# Antibody Fv mutations against a terminase small subunit

The target was a terminase small subunit, possibly a single domain of it, from a family of proteins that help viruses package their DNA.

Target sequence: MSKSKRTKKARLEKYDLIEKDLKDQLAKLNKYGQFYDDLVDHTVFLFKLKDTLEDDIIKNGLRIQVTTGNGFKKDTSNESVKSLITVSSQILRVLKELNVSLPDDFDDYEEDDYT

Starting Fv: VH: QVQLQESGAELVRPGASVKLSCKASGYTFTSDKMNWVKQRPGQGLEWIGNIDLSSGYTNYNQKFKDKATLTVDKSSNTAYIQLSSPTSEDSAVYYCTRKDNFVFYWGQGTTLTVSA VL: DIQLTQSPALMSASPGEKVTMTCSASSSIIDIYWYQQKPRSSPKPWIYLADDLVSGVPARFSGSGSGTSYSLTISSMEAEDAATYYCQQDFLLPATFGGGTKLELK

In silico complex, binder last:
Amino acid sequence: MSKSKRTKKARLEKYDLIEKDLKDQLAKLNKYGQFYDDLVDHTVFLFKLKDTLEDDIIKNGLRIQVTTGNGFKKDTSNESVKSLITVSSQILRVLKELNVSLPDDFDDYEEDDYT
Amino acid sequence: QVQLQESGAELVRPGASVKLSCKASGYTFTSDKMNWVKQRPGQGLEWIGNIDLSSGYTNYNQKFKDKATLTVDKSSNTAYIQLSSPTSEDSAVYYCTRKDNFVFYWGQGTTLTVSA
Amino acid sequence: DIQLTQSPALMSASPGEKVTMTCSASSSIIDIYWYQQKPRSSPKPWIYLADDLVSGVPARFSGSGSGTSYSLTISSMEAEDAATYYCQQDFLLPATFGGGTKLELK
Repeated sequence: MSKSKRTKKARLEKYDLIEKDLKDQLAKLNKYGQFYDDLVDHTVFLFKLKDTLEDDIIKNGLRIQVTTGNGFKKDTSNESVKSLITVSSQILRVLKELNVSLPDDFDDYEEDDYT
Repeated sequence: QVQLQESGAELVRPGASVKLSCKASGYTFTSDKMNWVKQRPGQGLEWIGNIDLSSGYTNYNQKFKDKATLTVDKSSNTAYIQLSSPTSEDSAVYYCTRKDNFVFYWGQGTTLTVSA
Repeated sequence: DIQLTQSPALMSASPGEKVTMTCSASSSIIDIYWYQQKPRSSPKPWIYLADDLVSGVPARFSGSGSGTSYSLTISSMEAEDAATYYCQQDFLLPATFGGGTKLELK
């Protein structure tokens, strides 16, 4: 299995693990119902968006070249950088408001340890 | 072998509510979501929504939010879709599907015919 | 919503020909699925994770692509491969399907 494929598979498994862990933590806090299920789904969505934005930045860099209305080329910020910061902040806010936390084994560096 | 057994074909008059079923057997899955998909003759596939078989929590495609109601009987591992006020546009094959290890397993489909 | 656009809608191939069909997503995804459907049958899972063959799928099939551009290829057409092929994503809800590519034996 290629390194790119292992990363893809690990991410899809990560989303399932995050969902299960959040549901387990909310259950321990006696937080049940459609509202909490919706927030879990939304949190998983935010993690998917975070990973997508990171991929864009890795592929295209922190600055991108655009053609202005005058036809000249200039460098500008990759909009994914600002979006990533916002998404990361929203993940932390939702987790804090729900009084839950990510387990240590969801660390971004787990898969890289095998090199 | 995974089996998703759907209820038999239905012929209904316009406006007569109908409820279709899908029973899962054979395995414990890591995901509890059961999905429903609509296919009209000569048309593509449309995702209606899903339901968590353990909690009953639902996600709906906005297109079907006022048409379809998903429910579950956890004790029999059976999911249901109820279609309100059927019209000829609701005549279709309805599939249930369930994901396991990145693969969606499909029921055989239930043909719903809404007479004019 | 993520739109999946399949091309071509209809194509024909003779036995032994290479067949390629495409699925384009309106935004980046990672969990594209392919299905084969024959008349009066449910869709059959065919390819998952863009390029993994479901157990029992002939090795002449392959999938490729990433981001917004994906394809299904048959290296050498066989009569049994005549069917309609659908792509699907479930990365973001609502899950969506492509419009299908009908592949006919010439």

The site was largely helical and rich in charge. H: and L: mark the binder's heavy and light chains, each numbered sequentially, and target residues have no prefix. Initially, L:D51 and L:D52 formed salt bridges with K5, H:F102 lay against K9, L12 and E13, and CDR-L3 reached Y15, F45 and K48. CDR-H2 met K23 and the stretch from Q34 to D41.

All structures and binding effects described here were computed, not measured.

## Step 1: L:D52N

L:D52N, in CDR-L2, reduced predicted binding. The aspartate had paired with K5, whereas the neutral amide gave no reliable pose, leaving the cause uncertain. The starting Fv remained the working design.

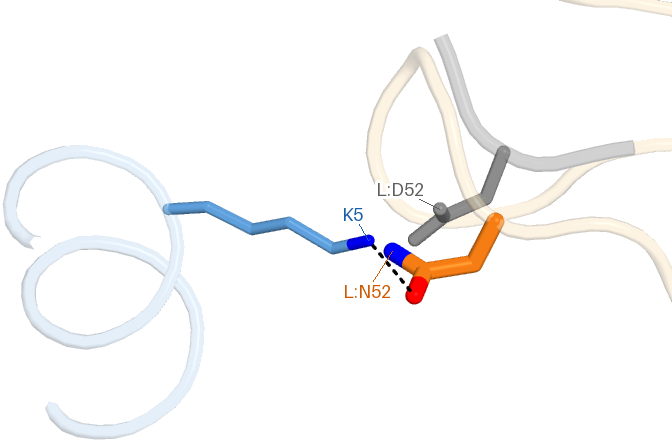
L:D52N beside K5, with the old side chain gray, the new one orange and target residues blue, as in every close-up. Only one of the repeated predictions is pictured each time, with dashes for its possible hydrogen bonds; a bond that most other predictions lack is treated as absent in the text.

## Step 2: H:Y57F and L:L93N

With H:Y57F in CDR-H2 and L:L93N in CDR-L3, computed binding went up sharply. The tyrosine had rested on Q34, D37 and D38, hydrogen bonding to D38. In a shifted pose, the phenylalanine settled among K23, L26, A27, Y32, Y36 and D37, greasier surroundings that suit a ring without a hydroxyl.

L:N93 hydrogen bonded to D41, as H:N59 had previously, where the leucine had made no lasting contact. H:D52 switched its salt bridge from K23 to K20, which also engaged H:D32 and H:S54. Neither mutation could be credited alone, and both entered the working design.

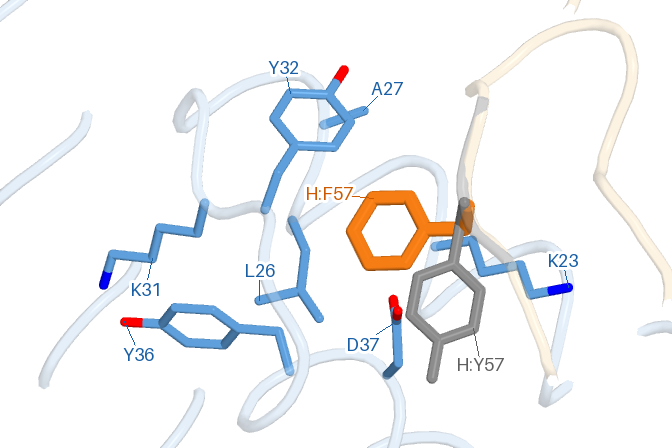
H:Y57F with K23, L26, A27, Y32, Y36 and D37, the old binder laid onto the new pose.

## Step 3: H:F57K and H:F102E

Combining H:F57K with H:F102E, in CDR-H3, gave a variant expected to be a much weaker binder. Charges replaced rings that had covered the patches around L26 and L12. No dependable pose emerged to apportion the damage, and both mutations were dropped.

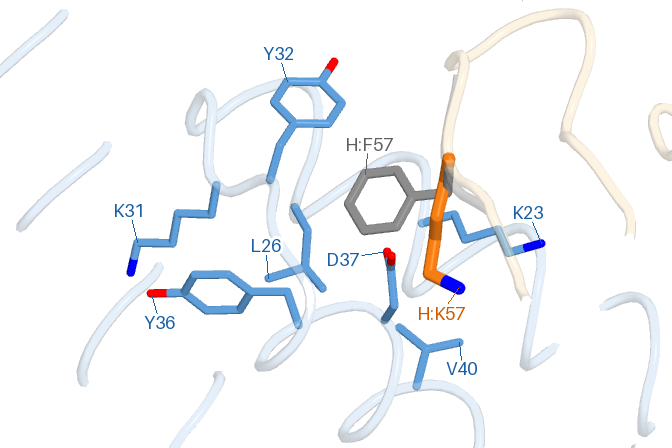
H:F57K near K23, L26, Y32 and Y36, the variant laid onto the earlier pose.

## Step 4: L:L49G

L:L49G, in CDR-L2, scored far below the working design. The leucine had leaned on K5 and K9, whose long aliphatic stems offer a nonpolar surface. Glycine probably removed that support, though the complex could not be modelled with confidence. Leucine stayed.

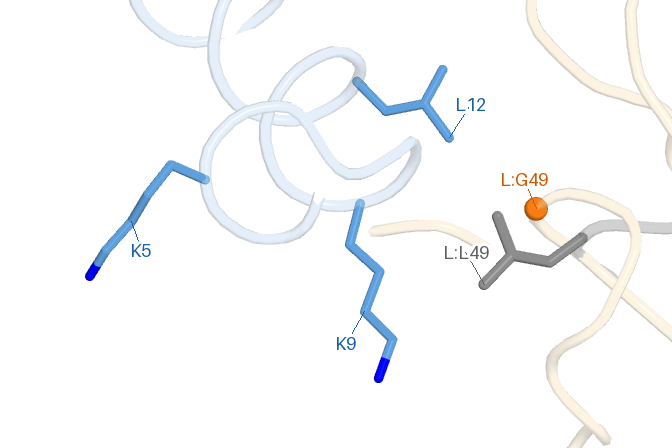
L:L49G with K5, K9 and L12.

## Step 5: H:F57I

H:F57I was computed to be strongly unfavorable. Isoleucine only grazed D37, abandoning the ring's broad contact. The bonds to K20 vanished, and H:K33 came close to the like charge of K23. Hydrophobicity alone was apparently insufficient, so phenylalanine was retained.

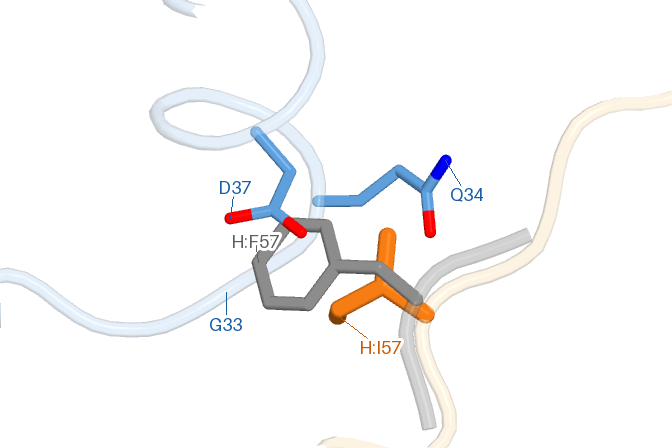
H:F57I with G33, Q34 and D37, the old binder laid onto the new pose.

## Step 6: L:F91Y

Predicted binding improved with L:F91Y, in CDR-L3. Both rings lay against K48, and the backbone hydrogen bond to it persisted, while L:N93 added packing against D41. A hydroxyl may suit this polar neighborhood, but it showed no bond of its own to explain the gain. The mutation joined the working design.

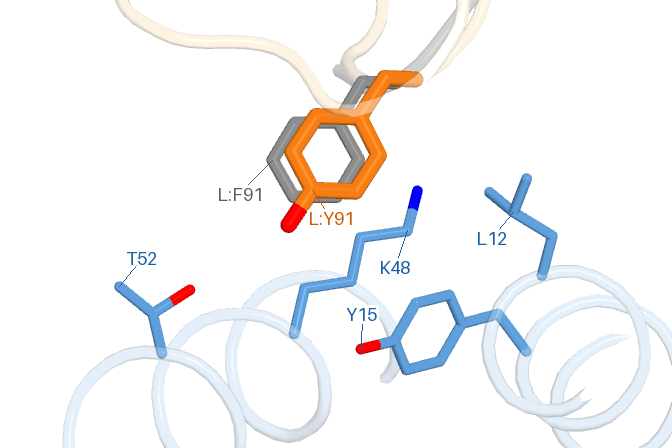
L:F91Y with L12, Y15, K48 and T52.

## Step 7: L:D52S

L:D52S left predicted binding essentially unchanged. Serine replaced the salt bridge to K5 with a hydrogen bond. Elsewhere, H:D52 gained a salt bridge with K23, while H:S55 lost Y32 and H:F57 lost A27. A negative charge thus seemed dispensable here, and the contacts did not explain why asparagine had fared worse. Aspartate was kept.

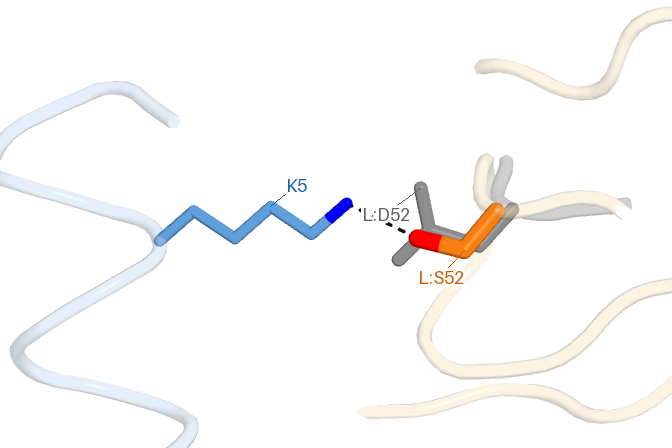
L:D52S beside K5.

## Step 8: H:F57K

On its own, H:F57K drove computed binding far down. Lysine touched only K23, giving up L26, A27, Y32 and Y36, and the salt bridges to K20 disappeared. L:I30 picked up R11, but a flexible, charged chain was apparently a poor substitute for the ring. The mutation was discarded.

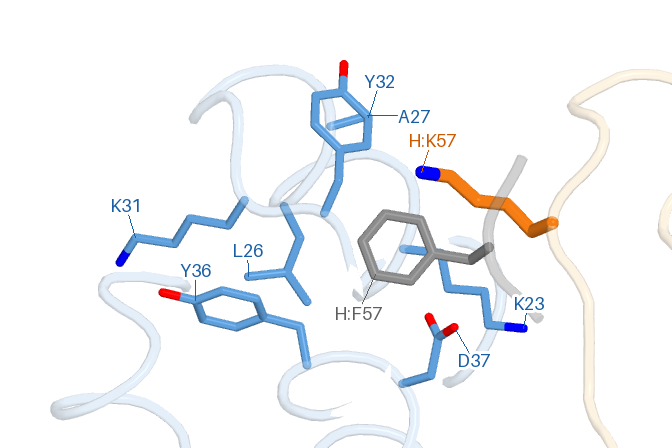
H:F57K with K23, L26, A27, Y32 and Y36.

## Step 9: H:F57G

H:F57G scored below the working design and was set aside. Glycine merely brushed D37, H:K33 again approached K23, and H:D52 lost its hold on K20 and K23. The ring probably helped seat the whole loop, although the contacts left unclear why removing the side chain cost less than isoleucine or lysine.

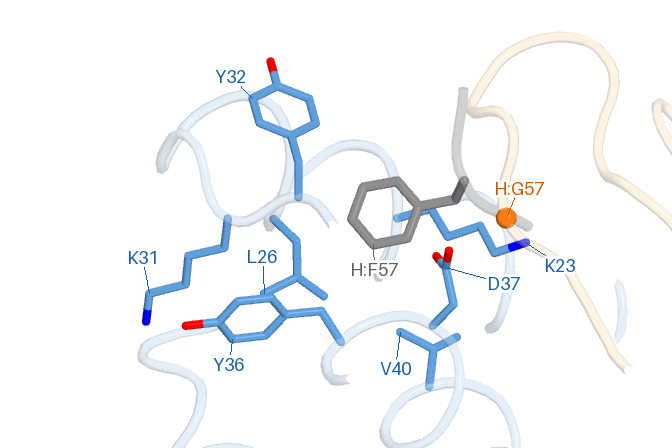
H:F57G with K23, L26, Y32, Y36 and D37.

## Step 10: L:L49I

L:L49I was expected to be a weaker binder. Isoleucine kept the packing on K5 and K9, reached L12 and made a backbone hydrogen bond to K5. L:D52 also paired with K9, while L:N93 lost its packing on D41. These mostly richer contacts did not account for the decline, though leucine's shape may simply fit better. The working design stood.

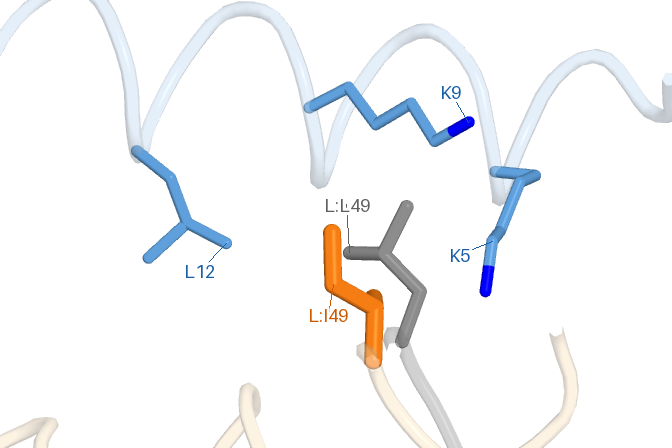
L:L49I with K5, K9 and L12.

## Step 11: L:D51I and L:Y91R

Predicted binding was greatly reduced by L:D51I, in CDR-L2, together with L:Y91R. The first removed a salt-bridge partner of K5, and the second put a positive charge where a ring had met K48. Either could have hurt, but no trustworthy pose was obtained. Neither was carried forward.

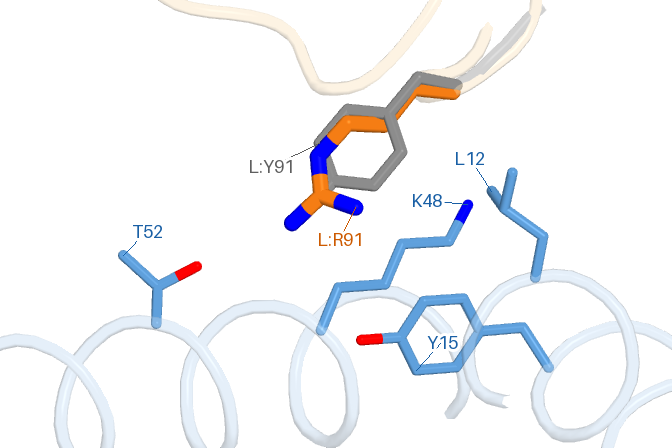
L:Y91R near L12, Y15, K48 and T52, the variant laid onto the earlier pose.

## Step 12: H:D52W and L:D51E

H:D52W, in CDR-H2, paired with L:D51E scored about level with the working design. Tryptophan traded the K20 salt bridge for packing across E19, K20 and K23, while glutamate preserved the bridge to K5. H:N59 gained a hydrogen bond to K23, but H:D32 lost K20, H:T58 lost D37 and L:L49 lost K5. Gains and losses may have cancelled, and both aspartates stayed.

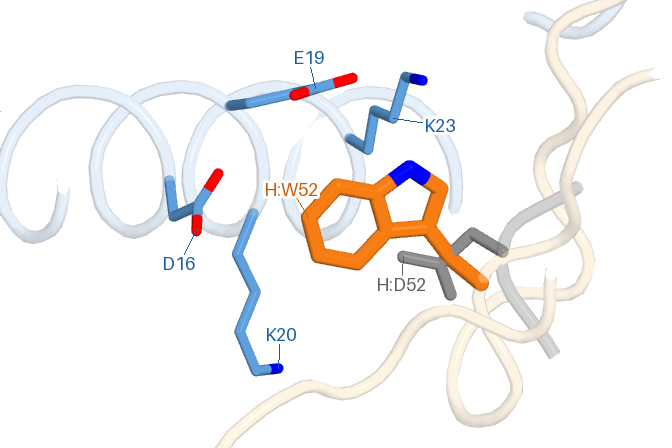
H:D52W with D16, E19, K20 and K23.

## Step 13: H:F102W and L:D52Y

Computed binding went down steeply with H:F102W and L:D52Y. A larger ring replaced the one against K9, L12 and E13, and another displaced an acidic partner of K5. Crowding was plausible at either place, but without a credible pose the cause remained open. Both were dropped.

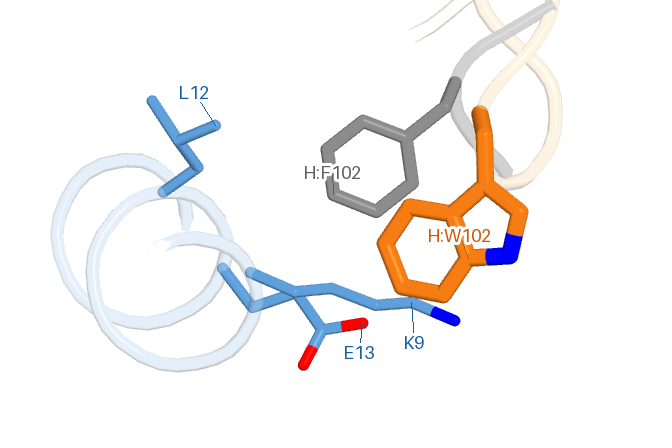
H:F102W near K9, L12 and E13, the variant laid onto the earlier pose.

## Step 14: H:S55H

H:S55H, in CDR-H2, was computed to be favorable. Serine had offered a backbone hydrogen bond to Y32. Histidine instead lay against K23 and A27 and hydrogen bonded to D24, as suits a ring that is both flat and polar. H:T58 gained a backbone bond to D37. These additions apparently outweighed losing the bridge from H:D52 to K20 and some packing on Y36 and D41. The variant became the working design.

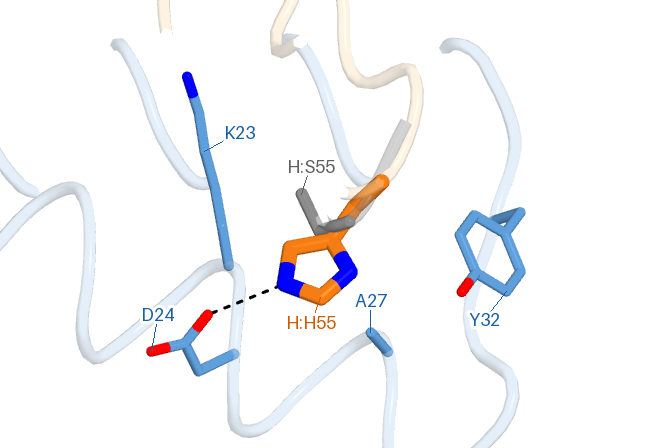
H:S55H with K23, D24, A27 and Y32.

## Step 15: H:K33Y and H:H55K

H:K33Y, in CDR-H1, combined with H:H55K scored far below the working design. H:K33 had by now formed a salt bridge with E19, which tyrosine could not sustain, and lysine at H:55 risked repulsion from K23. With no reliable pose, these remained conjectures. Neither mutation was kept.

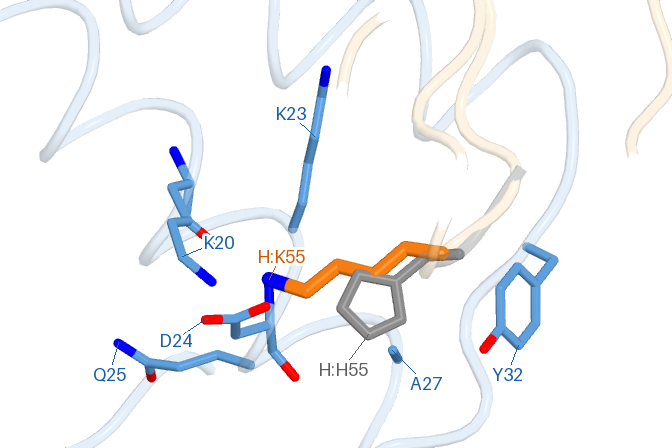
H:H55K near K20, K23, D24 and A27, the variant laid onto the earlier pose.

## Step 16: H:F57K

With H:H55 in place, H:F57K greatly reduced predicted binding. Lysine found a salt bridge with D41 and touched K23, D37 and V40, but left L26 and Y32. Neighboring contacts with E19, A27 and D37 were also lost. Even a new ion pair did not seem to compensate for the ring, so phenylalanine remained.

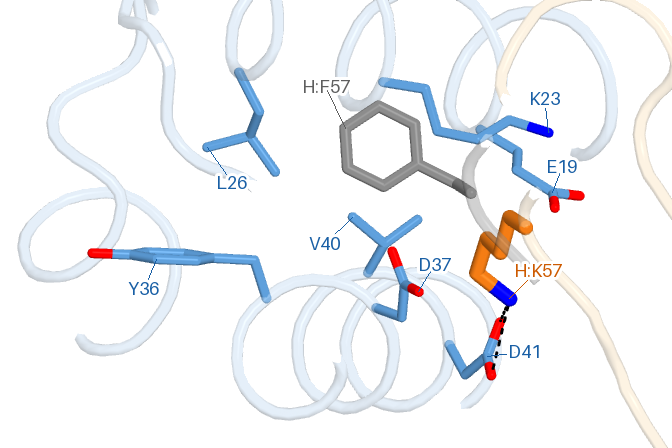
H:F57K with K23, L26, D37, V40 and D41.

## The best design

The best design came from step 14 and carried H:S55H, H:Y57F, L:F91Y and L:L93N. Its interface was modelled with confidence, and it was expected to bind far more strongly than the starting Fv.

Final Fv: VH: QVQLQESGAELVRPGASVKLSCKASGYTFTSDKMNWVKQRPGQGLEWIGNIDLSHGFTNYNQKFKDKATLTVDKSSNTAYIQLSSPTSEDSAVYYCTRKDNFVFYWGQGTTLTVSA VL: DIQLTQSPALMSASPGEKVTMTCSASSSIIDIYWYQQKPRSSPKPWIYLADDLVSGVPARFSGSGSGTSYSLTISSMEAEDAATYYCQQDYLNPATFGGGTKLELK

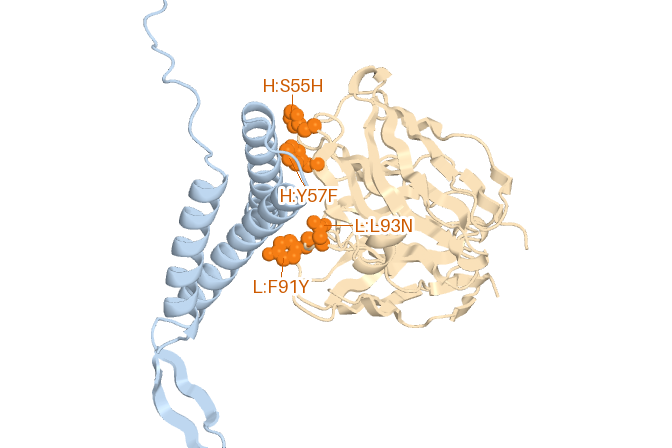
The final complex, with the target pale blue, the binder pale orange and side chains that differ from the start as orange spheres.

## What this target wants

The predictions favored rings and aliphatic side chains laid over helical surfaces, including lysine stems, with polar partners alongside. The clearest preference was phenylalanine at H:57, against K23, L26 and Y32. Histidine at H:55 extended that patch to D24 and A27. In the light chain, leucine at L:49 suited K5 and K9, and tyrosine at L:91 suited K48.

The best model also placed H:F102 and L:I30 on L12, L:L92 on F45, H:K33 opposite E19 and L:N93 on D41, though none was tested alone. Acids at L:51 and L:52 met K5, with serine tolerated at L:52.

The predictions argued against lysine, isoleucine or glycine at H:57, glycine or isoleucine at L:49, and asparagine at L:52. Paired mutations that altered H:F102, put arginine at L:91 or put lysine at H:55 also scored poorly, without showing which partner was responsible.